# A nanobody against a Brucella solute-binding protein

The target was a solute-binding protein family 3/N-terminal domain-containing protein from Brucella.

Target sequence: MIAQMTATPERAKTFLMTNPYGAYEMRFIAAKDMKVETLQDLAGKRISVPKGSTQDVAVSGYGIEGLEVVRFDDDALAMQALISGQVDATAAVATVAEDIIKKRNLTNLEIKKDVPIFTLYWSMATRKGSTELHQWLNNFIYYQEVTGRLNELHEKWIGGPIPGGKLPTF

Starting nanobody, numbered sequentially along the chain: QVQLQESGGGLVQAGGSLRLSCAGSGRSLSTFLMAWFRQAPGKEREFVSSIRSRNGRQVYRDSVKGRFTIARDNAANAVYLQMNSLKPEDTAVYYCAALDFKGNDLYWGQGTQVTVSS

Backbone model:
């Protein structure tokens, strides 16, 4: 069994994949008064990212006029650039950013929820032929979701509620 | 799981052309956002161009628009950057990147040197 594996058609050729049991979001973080309702609202803005990160490649590829990507050595420095006012926004894992905002009492900043960068969903994988274990895991995940327990665990260990309140099924 | 290998770099005179290739192995690149970045000595790595998987949308940095063309060849499992009207300021190491949003998979090639002499 493998955990924290995103279900894809390619992986399904080799594994039996469960429905997802968790997720995290990559989001923009910016001042509460900065409008970020569409990608175009980032025009002319300076966005910090860690060098060579998924956010670097994703944000750089938007092709938005006047958007400036400012690169830092790691996630912490990219976030600090937002905090210090060097940039207008940063792209970060939402739950990590929420934790930093809360712990440092950064009441002027928020997670911008209208413009997703990406959402990563976590599944488990079992060997082909392990159908009883696969069914057991799916039933377990389903039960934890419908009883609200999965959301409680997600809040406790990931740092926030399940994005969108519900995980996709397949 | 994906390995990217750039090729096609070299020394060229200003006004010349080069075609960079990024060959993928291990997985098909057809579902990836493919991008080219470059880094000149002493400068920050900068975005050059990208091509999306779903709609083929191409994005270019302003300084290369009209001179560079990105193309995807799924049969060859490769992405190309055709660079025309090269200038000395295009001198850099060029890196290929492959991003799969759904898998949180980001892969980088090792780079190919492009040197444009006047």
């Amino acid at each position: 069994m493998i955990a924290q594996m995103t279900a894809t058609p390619e992986r399904a050729k080799t594994f039996l994949m469960t429905n997802p049991y968790g997720a995290y979001e990559m989001r923009f973080i910016a001042a509460k008064d900065m409008k970020v309702e569409t990608l175009q609202d980032l025009a002319g803005k300076r966005i910090s990212v860690p060098k060579g990160s998924t956010q670097d490649v994703a944000v750089s590829g938007y092709g938005i006029e006047g958007l400036e990507v400012v690169r830092f050595d790691d996630d912490a420095l990219a976030m600090q650039a937002l905090i210090s006012g060097q940039v207008d926004a940063t792209a970060a894992v939402a739950t990590v950013a929420e934790d930093i905002i809360k712990k440092r009492n950064l009441t002027n900043l928020e997670i911008k929820k209208d413009v997703p960068i990406f959402t990563l969903y976590w599944s488990m994988a079992t060997r082909k032929g392990s159908t009883e274990l696969h069914q057991w895991l799916n039933n377990f995940i389903y039960y934890q979701e419908v009883t609200g327990r999965l959301n409680e665990l997600h809040e406790k260990w990931i740092g926030g509620p399940i994005p969108g309140g519900k995980l996709p099924t397949f | 799981q994906v390995q990217l290998q750039e090729s096609g770099g070299g020394l060229v005179q200003a006004g010349g052309s080069l075609r960079l290739s990024c060959a993928g192995s291990g997985r098909s690149l057809s579902t990836f956002l493919m991008a080219w970045f470059r880094q000149a000595p002493g400068k920050e790595r900068e975005f050059v161009s990208s091509i999306r998987s779903r709609n083929g949308r191409q994005v270019y940095r302003d300084s290369v628009k009209g001179r560079f063309t990105i193309a995807r060849d799924n049969a060859a499992n490769a992405v190309y950057l055709q660079m025309n009207s090269l200038k000395p300021e295009d001198t850099a190491v060029y890196y290929c990147a492959a991003l799969d949003f759904k898998g949180n998979d980001l892969y980088w090639g090792q780079g190919t040197q492009v040197t444009v002499s006047s």

Every structure and binding effect described here was computed rather than measured.

## CDR2 beside the target helix

The first step looked at p.Arg52His in CDR2, and the prediction was sharply reduced binding. Arg52 had only grazed the target's Gly61 and Tyr62, at the end of a helix, yet with histidine the nanobody could not be placed reliably. Such light contacts did not explain so large a loss, and the starting design remained the template.

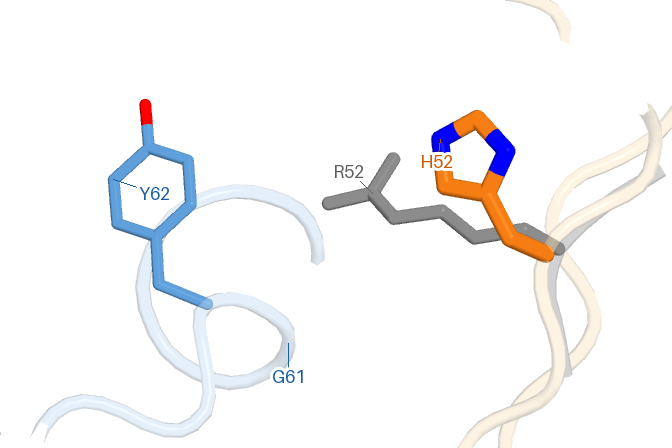
The p.Arg52His site near target Gly61 and Tyr62, with the old side chain in gray, the new one in orange and target residues in blue. Each close-up shows one of several predicted models, with close polar atoms joined by dashes; some don't hold up in repeat predictions, and the text doesn't count them.

## Along CDR3

It seemed that p.Gly103Arg left predicted affinity higher, and it entered the template. The glycine had brushed the target's Thr6 and Leu120, whereas the arginine lay near target Arg11, a pairing of like charges that would normally be unfavorable. Elsewhere, binder Asn104 settled against target Tyr24, and binder Arg45 lost a backbone hydrogen bond to target Arg71. Replacing a flexible glycine may have steadied the loop, but the arginine's own contacts did not account for the gain.

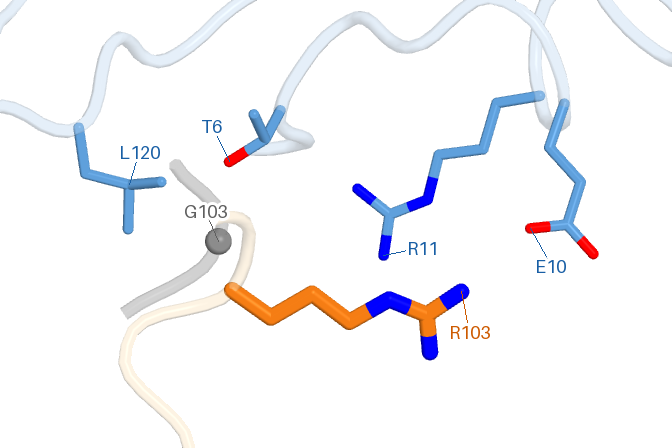
The p.Gly103Arg site with target Thr6, Glu10, Arg11 and Leu120.

Against this target, p.Leu106Ile made for a much worse binder in the prediction, and it was dropped. Leu106 had rested on the target's Ser53, Thr54 and Val57, where a loop runs into the helix; the isoleucine variant found no dependable binding mode. The two residues are equally large and similarly hydrophobic, so the likely issue was shape, since isoleucine branches closer to the backbone.

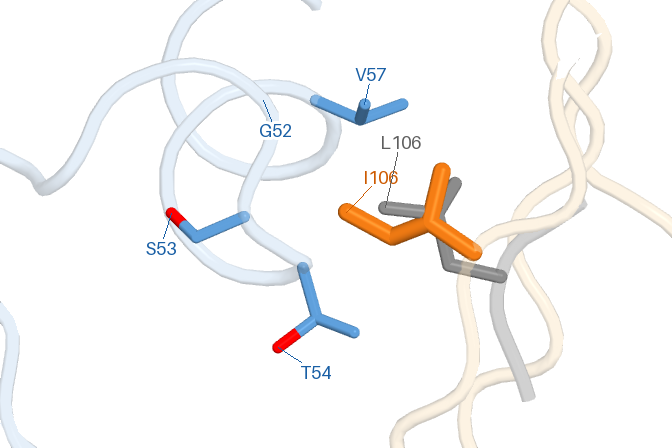
The p.Leu106Ile variant laid onto the template's pose, with target Gly52, Ser53, Thr54 and Val57.

Binding was next evaluated for p.Lys102Ser, which was predicted to help and joined Arg103 in the template. The lysine had made only glancing contact with the target's Thr6 and Leu120. With serine, the position formed a backbone hydrogen bond to Thr6. The shorter side chain may have let the loop come closer, and it also removed a positive charge next to binder Arg103.

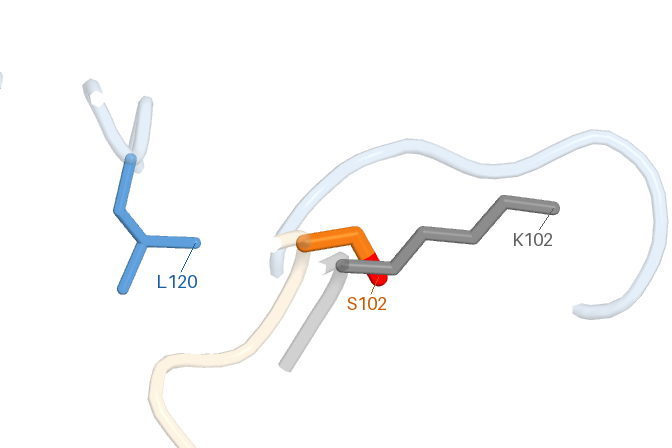
The p.Lys102Ser site with target Leu120.

The mutation p.Leu99Lys rendered the nanobody far less potent at binding in the model, so the leucine stayed. Leu99 had covered the target's Thr54, Val57 and Ala58, a largely nonpolar stretch of the helix face. With lysine, no trustworthy complex emerged. Presumably the leucine's fit was lost, and a charged amine would also be costly to bury there.

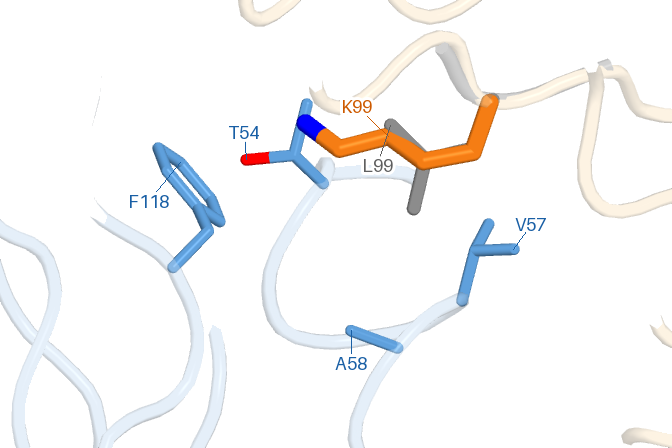
The p.Leu99Lys variant laid onto the template's pose, with target Thr54, Val57, Ala58 and Phe118.

## The helix end and the neighboring strands

The next step looked at p.Arg57Asn in CDR2, and the computed call was reduced binding. Binder Arg57 had hydrogen-bonded to the backbone of target Tyr62, while asparagine kept no consistent contact. Helix ends of this kind expose backbone carbonyls that suit a long, positively charged donor, and asparagine was probably too short to reach them. The template kept its arginine.

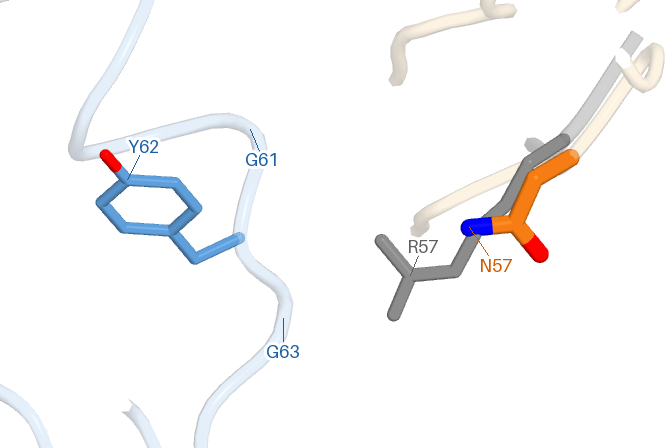
The p.Arg57Asn site with target Gly61, Tyr62 and Gly63.

It appeared that p.Asn104Ala, in CDR3, raised predicted affinity, and it was carried forward with Ser102 and Arg103. In the preceding template, Asn104 had hydrogen-bonded to the target's Tyr24 and Thr54 and leaned on Phe118. Alanine only skimmed those residues and Leu120, but binder Leu99 now reached Phe118. Hydrogen bonds at an interface must repay the cost of shedding water, and these may have been worth less than the nonpolar packing that followed their removal.

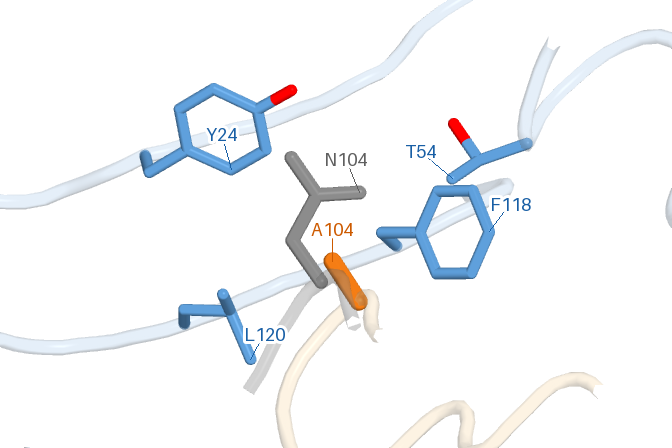
The p.Asn104Ala site with target Tyr24, Thr54, Phe118 and Leu120.

With p.Leu99Pro, the model gave a much worse binder against the target, and the template was unchanged. Leu99 by then bridged the target helix, at Thr54, Val57 and Ala58, and the strand residue Phe118. The proline variant could not be docked with any certainty. Proline is uncharged but short, and it constrains the backbone. Taken with the lysine result, this suggested that the site needed both leucine's reach and its nonpolar character.

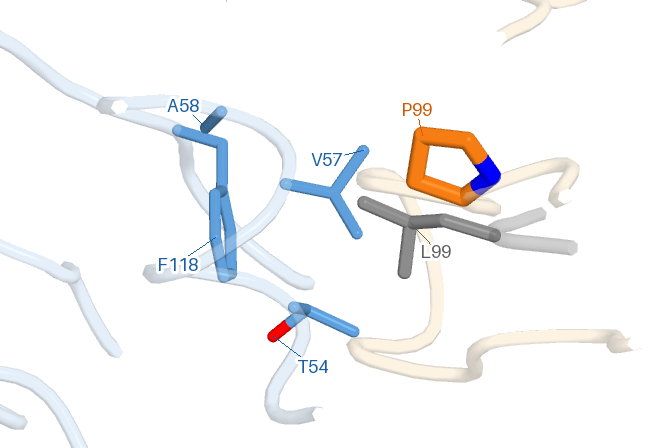
The p.Leu99Pro site with target Thr54, Val57, Ala58 and Phe118.

## CDR2 around target Gly61

Binding was evaluated for p.Val59Leu, which hurt it badly in the prediction and was set aside. Binder Val59 had sat against the target's Gly61 and Gly63, and leucine added Tyr62. Binder Phe37 also picked up target Ser60, and binder Arg45 regained its backbone hydrogen bond to target Arg71. However, binder Arg57 lost its bond to the Tyr62 backbone, and Leu99 came off target Phe118. The bigger side chain seemed to have shifted the nanobody, trading useful contacts for poorer ones.

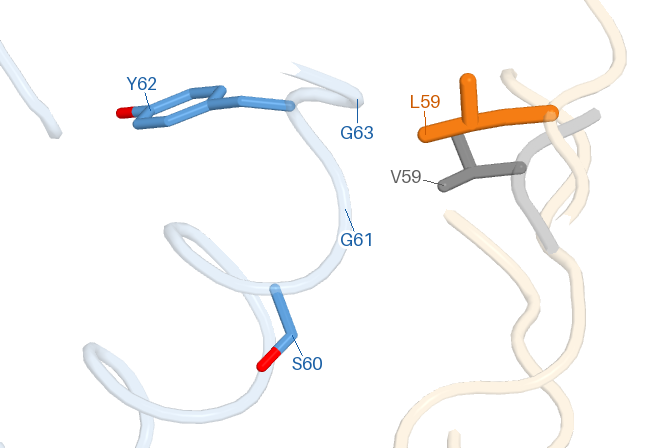
The p.Val59Leu site with target Ser60, Gly61, Tyr62 and Gly63.

The mutation p.Arg57Lys left the nanobody about as potent at binding as before, by prediction, and was not adopted. In this template the arginine bonded to the backbones of both Tyr62 and Gly63 on the target; lysine kept only the Tyr62 bond. Set beside the asparagine result, this implied that a long, positive donor reaching Tyr62 mattered more than the second bond.

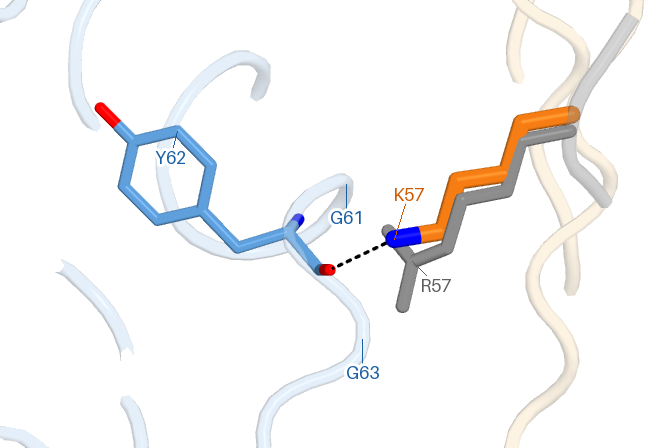
The p.Arg57Lys site with target Gly61, Tyr62 and Gly63.

The following step examined p.Ser50Gly, for which the prediction was weaker binding. Binder Ser50 had just grazed target Gly61, and glycine made no lasting contact. So faint a touch hardly explained the loss, although removing the side chain may have left a gap or loosened the base of CDR2. Serine was retained.

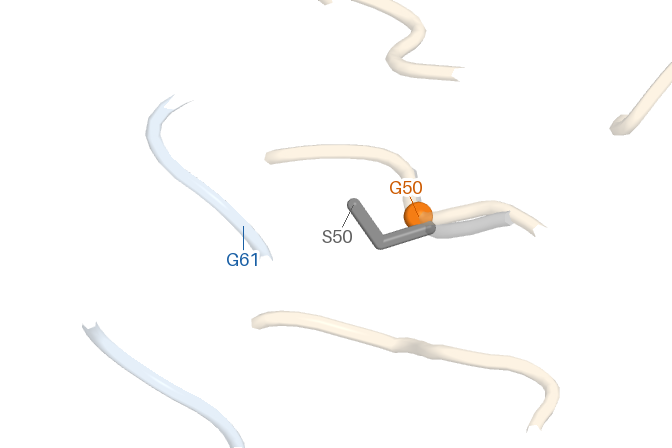
The p.Ser50Gly site with target Gly61.

## Binder positions 106 and 50 along the helix

It seemed that p.Leu106Phe left computed affinity far lower, and it was not kept. Where leucine had fitted against the target's Ser53, Thr54 and Val57, phenylalanine yielded no convincing complex. A rigid ring was probably hard to accommodate there. As with isoleucine, being hydrophobic was not enough.

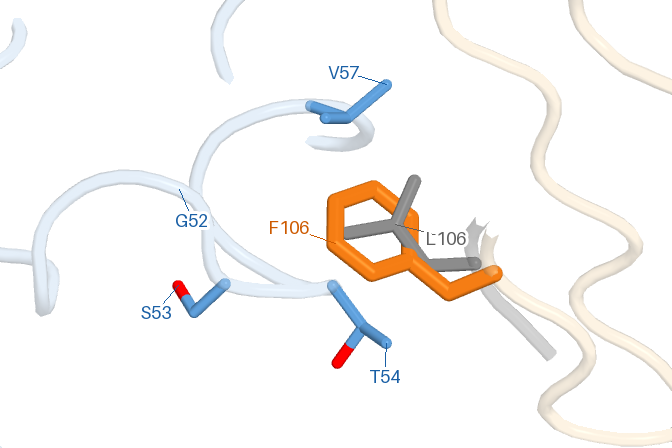
The p.Leu106Phe variant laid onto the template's pose, with target Gly52, Ser53, Thr54 and Val57.

Against the target, p.Ser50Leu made for a far worse predicted binder, so serine again stayed. Leucine turned the serine's light touch on target Gly61 into real packing, but the binder's framework Phe47 lost its own contact with that glycine. The new side chain apparently displaced an existing partner. With glycine also unfavorable, position 50 seemed to call for a small side chain rather than none.

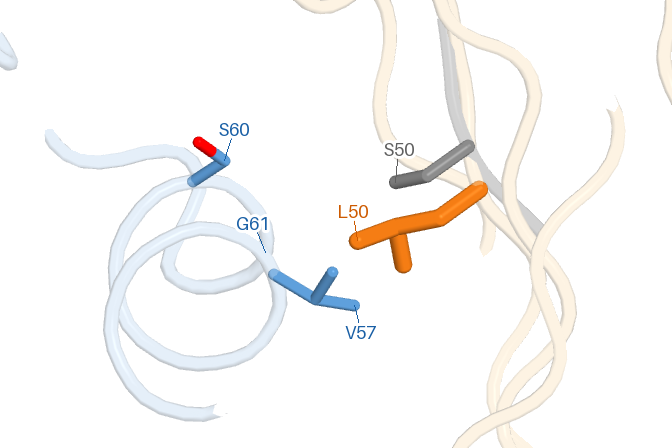
The p.Ser50Leu site with target Val57, Ser60 and Gly61.

When p.Leu106Tyr was evaluated, it was predicted to hurt binding severely and was discarded. The leucine's contacts with target Ser53, Thr54 and Val57 again gave way to an uncertain placement of the nanobody. A hydroxyl that might have paired with the serine or threonine did not rescue the ring. All the replacements here pointed toward a need for leucine's particular shape.

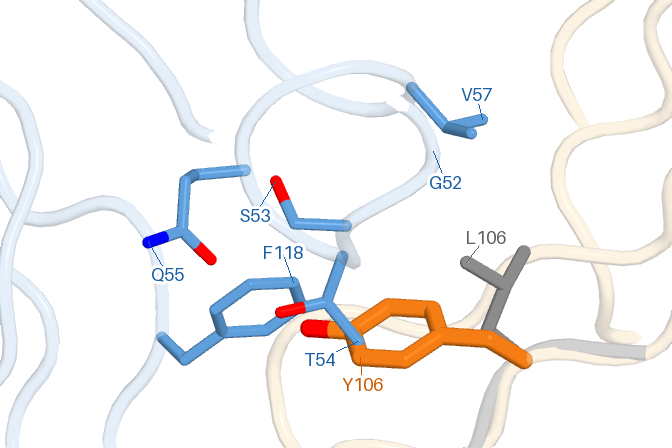
The p.Leu106Tyr variant laid onto the template's pose, with target Gly52, Ser53, Thr54, Gln55, Val57 and Phe118.

## CDR2 around target Tyr62

In the model, p.Val59Ile rendered the nanobody less potent at binding, and valine was kept. The side chain's contacts moved from the target's Gly61 and Gly63 to Tyr62 and Gly63. Isoleucine retains valine's branching, which may be why it cost less than leucine, but one extra carbon still appeared to be too much against this glycine-rich stretch.

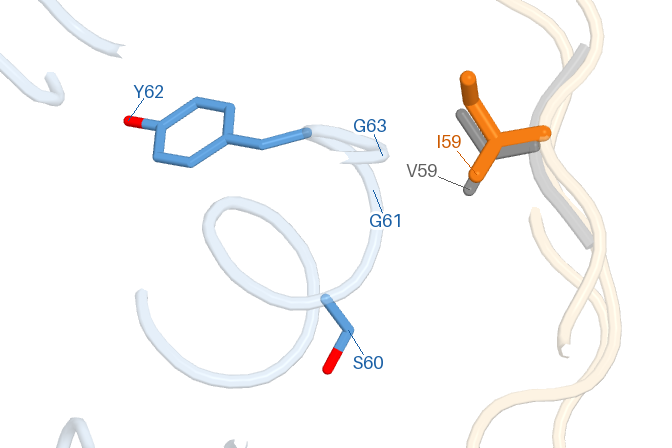
The p.Val59Ile site with target Ser60, Gly61, Tyr62 and Gly63.

Another step looked at p.Arg52Trp, and the predicted call was essentially no change in binding, so the template stood. Arg52 had lightly touched the target's Ala58, Gly61 and Tyr62. Tryptophan lay against Gly61 and Tyr62 and hydrogen-bonded to the Gly61 backbone. Binder Ser50 also bonded to that backbone, and binder Ala104 packed against target Tyr24. The added contacts brought no net gain. Positive charge was evidently dispensable here; perhaps tryptophan supplied bulk that histidine lacked, though the two were tried on different templates.

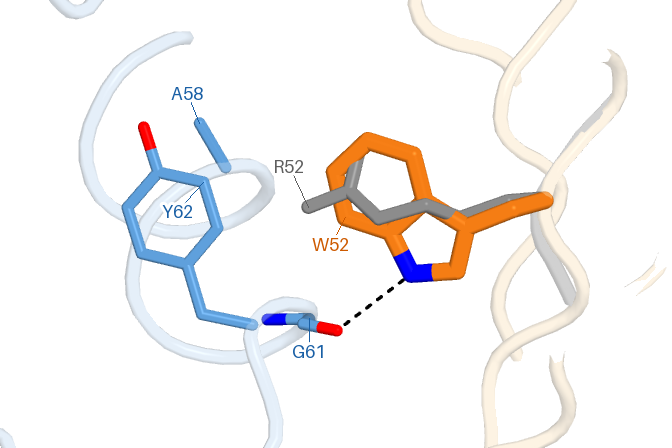
The p.Arg52Trp site with target Ala58, Gly61 and Tyr62.

## The whole interface

The best design carried p.Lys102Ser, p.Gly103Arg and p.Asn104Ala, all in CDR3. Its predicted binding was far better than that of the starting nanobody, and its interface was modelled with confidence.

Final sequence: QVQLQESGGGLVQAGGSLRLSCAGSGRSLSTFLMAWFRQAPGKEREFVSSIRSRNGRQVYRDSVKGRFTIARDNAANAVYLQMNSLKPEDTAVYYCAALDFSRADLYWGQGTQVTVSS

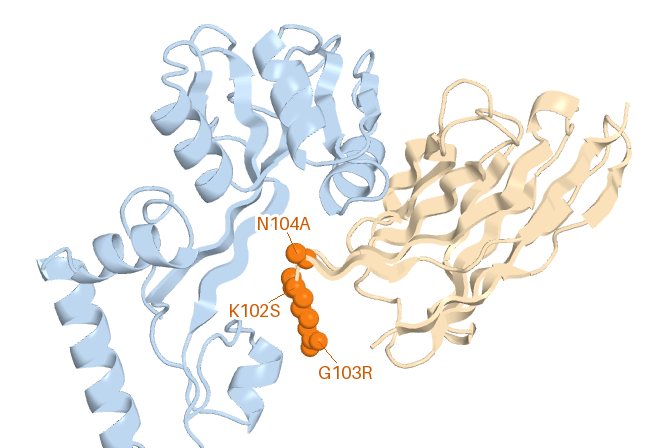
The final complex, with the target in pale blue, the binder in pale orange and the side chains that differ from the start as orange spheres.

The predictions favored a binder that closely covered the target helix from Thr54 to Tyr62. Binder Leu106 took the target's Ser53, Thr54 and Val57, while Leu99 and Phe101 spanned from the helix to target Phe118. Both leucines resisted every replacement tried. Phe101 was never varied, nor were the framework contacts: Phe37 on target Asp56 and Val57, Phe47 on Ser60 and Gly61, Trp108 on Gly52 and Val57, and Glu44 in a salt bridge with Lys51.

At the helix end, the predictions favored arginine or lysine at binder position 57 to reach the target backbone, a compact valine at 59, serine at 50, and arginine or tryptophan over histidine at 52. In CDR3, they favored small residues at 102 and 104, and arginine over glycine at 103 despite the nearby like charge. The changes to avoid, on these computed results, were lysine or proline at 99, isoleucine or aromatic rings at 106, a short donor at 57, glycine at 50, and added bulk at 50 or 59, where new contacts came at the expense of existing ones.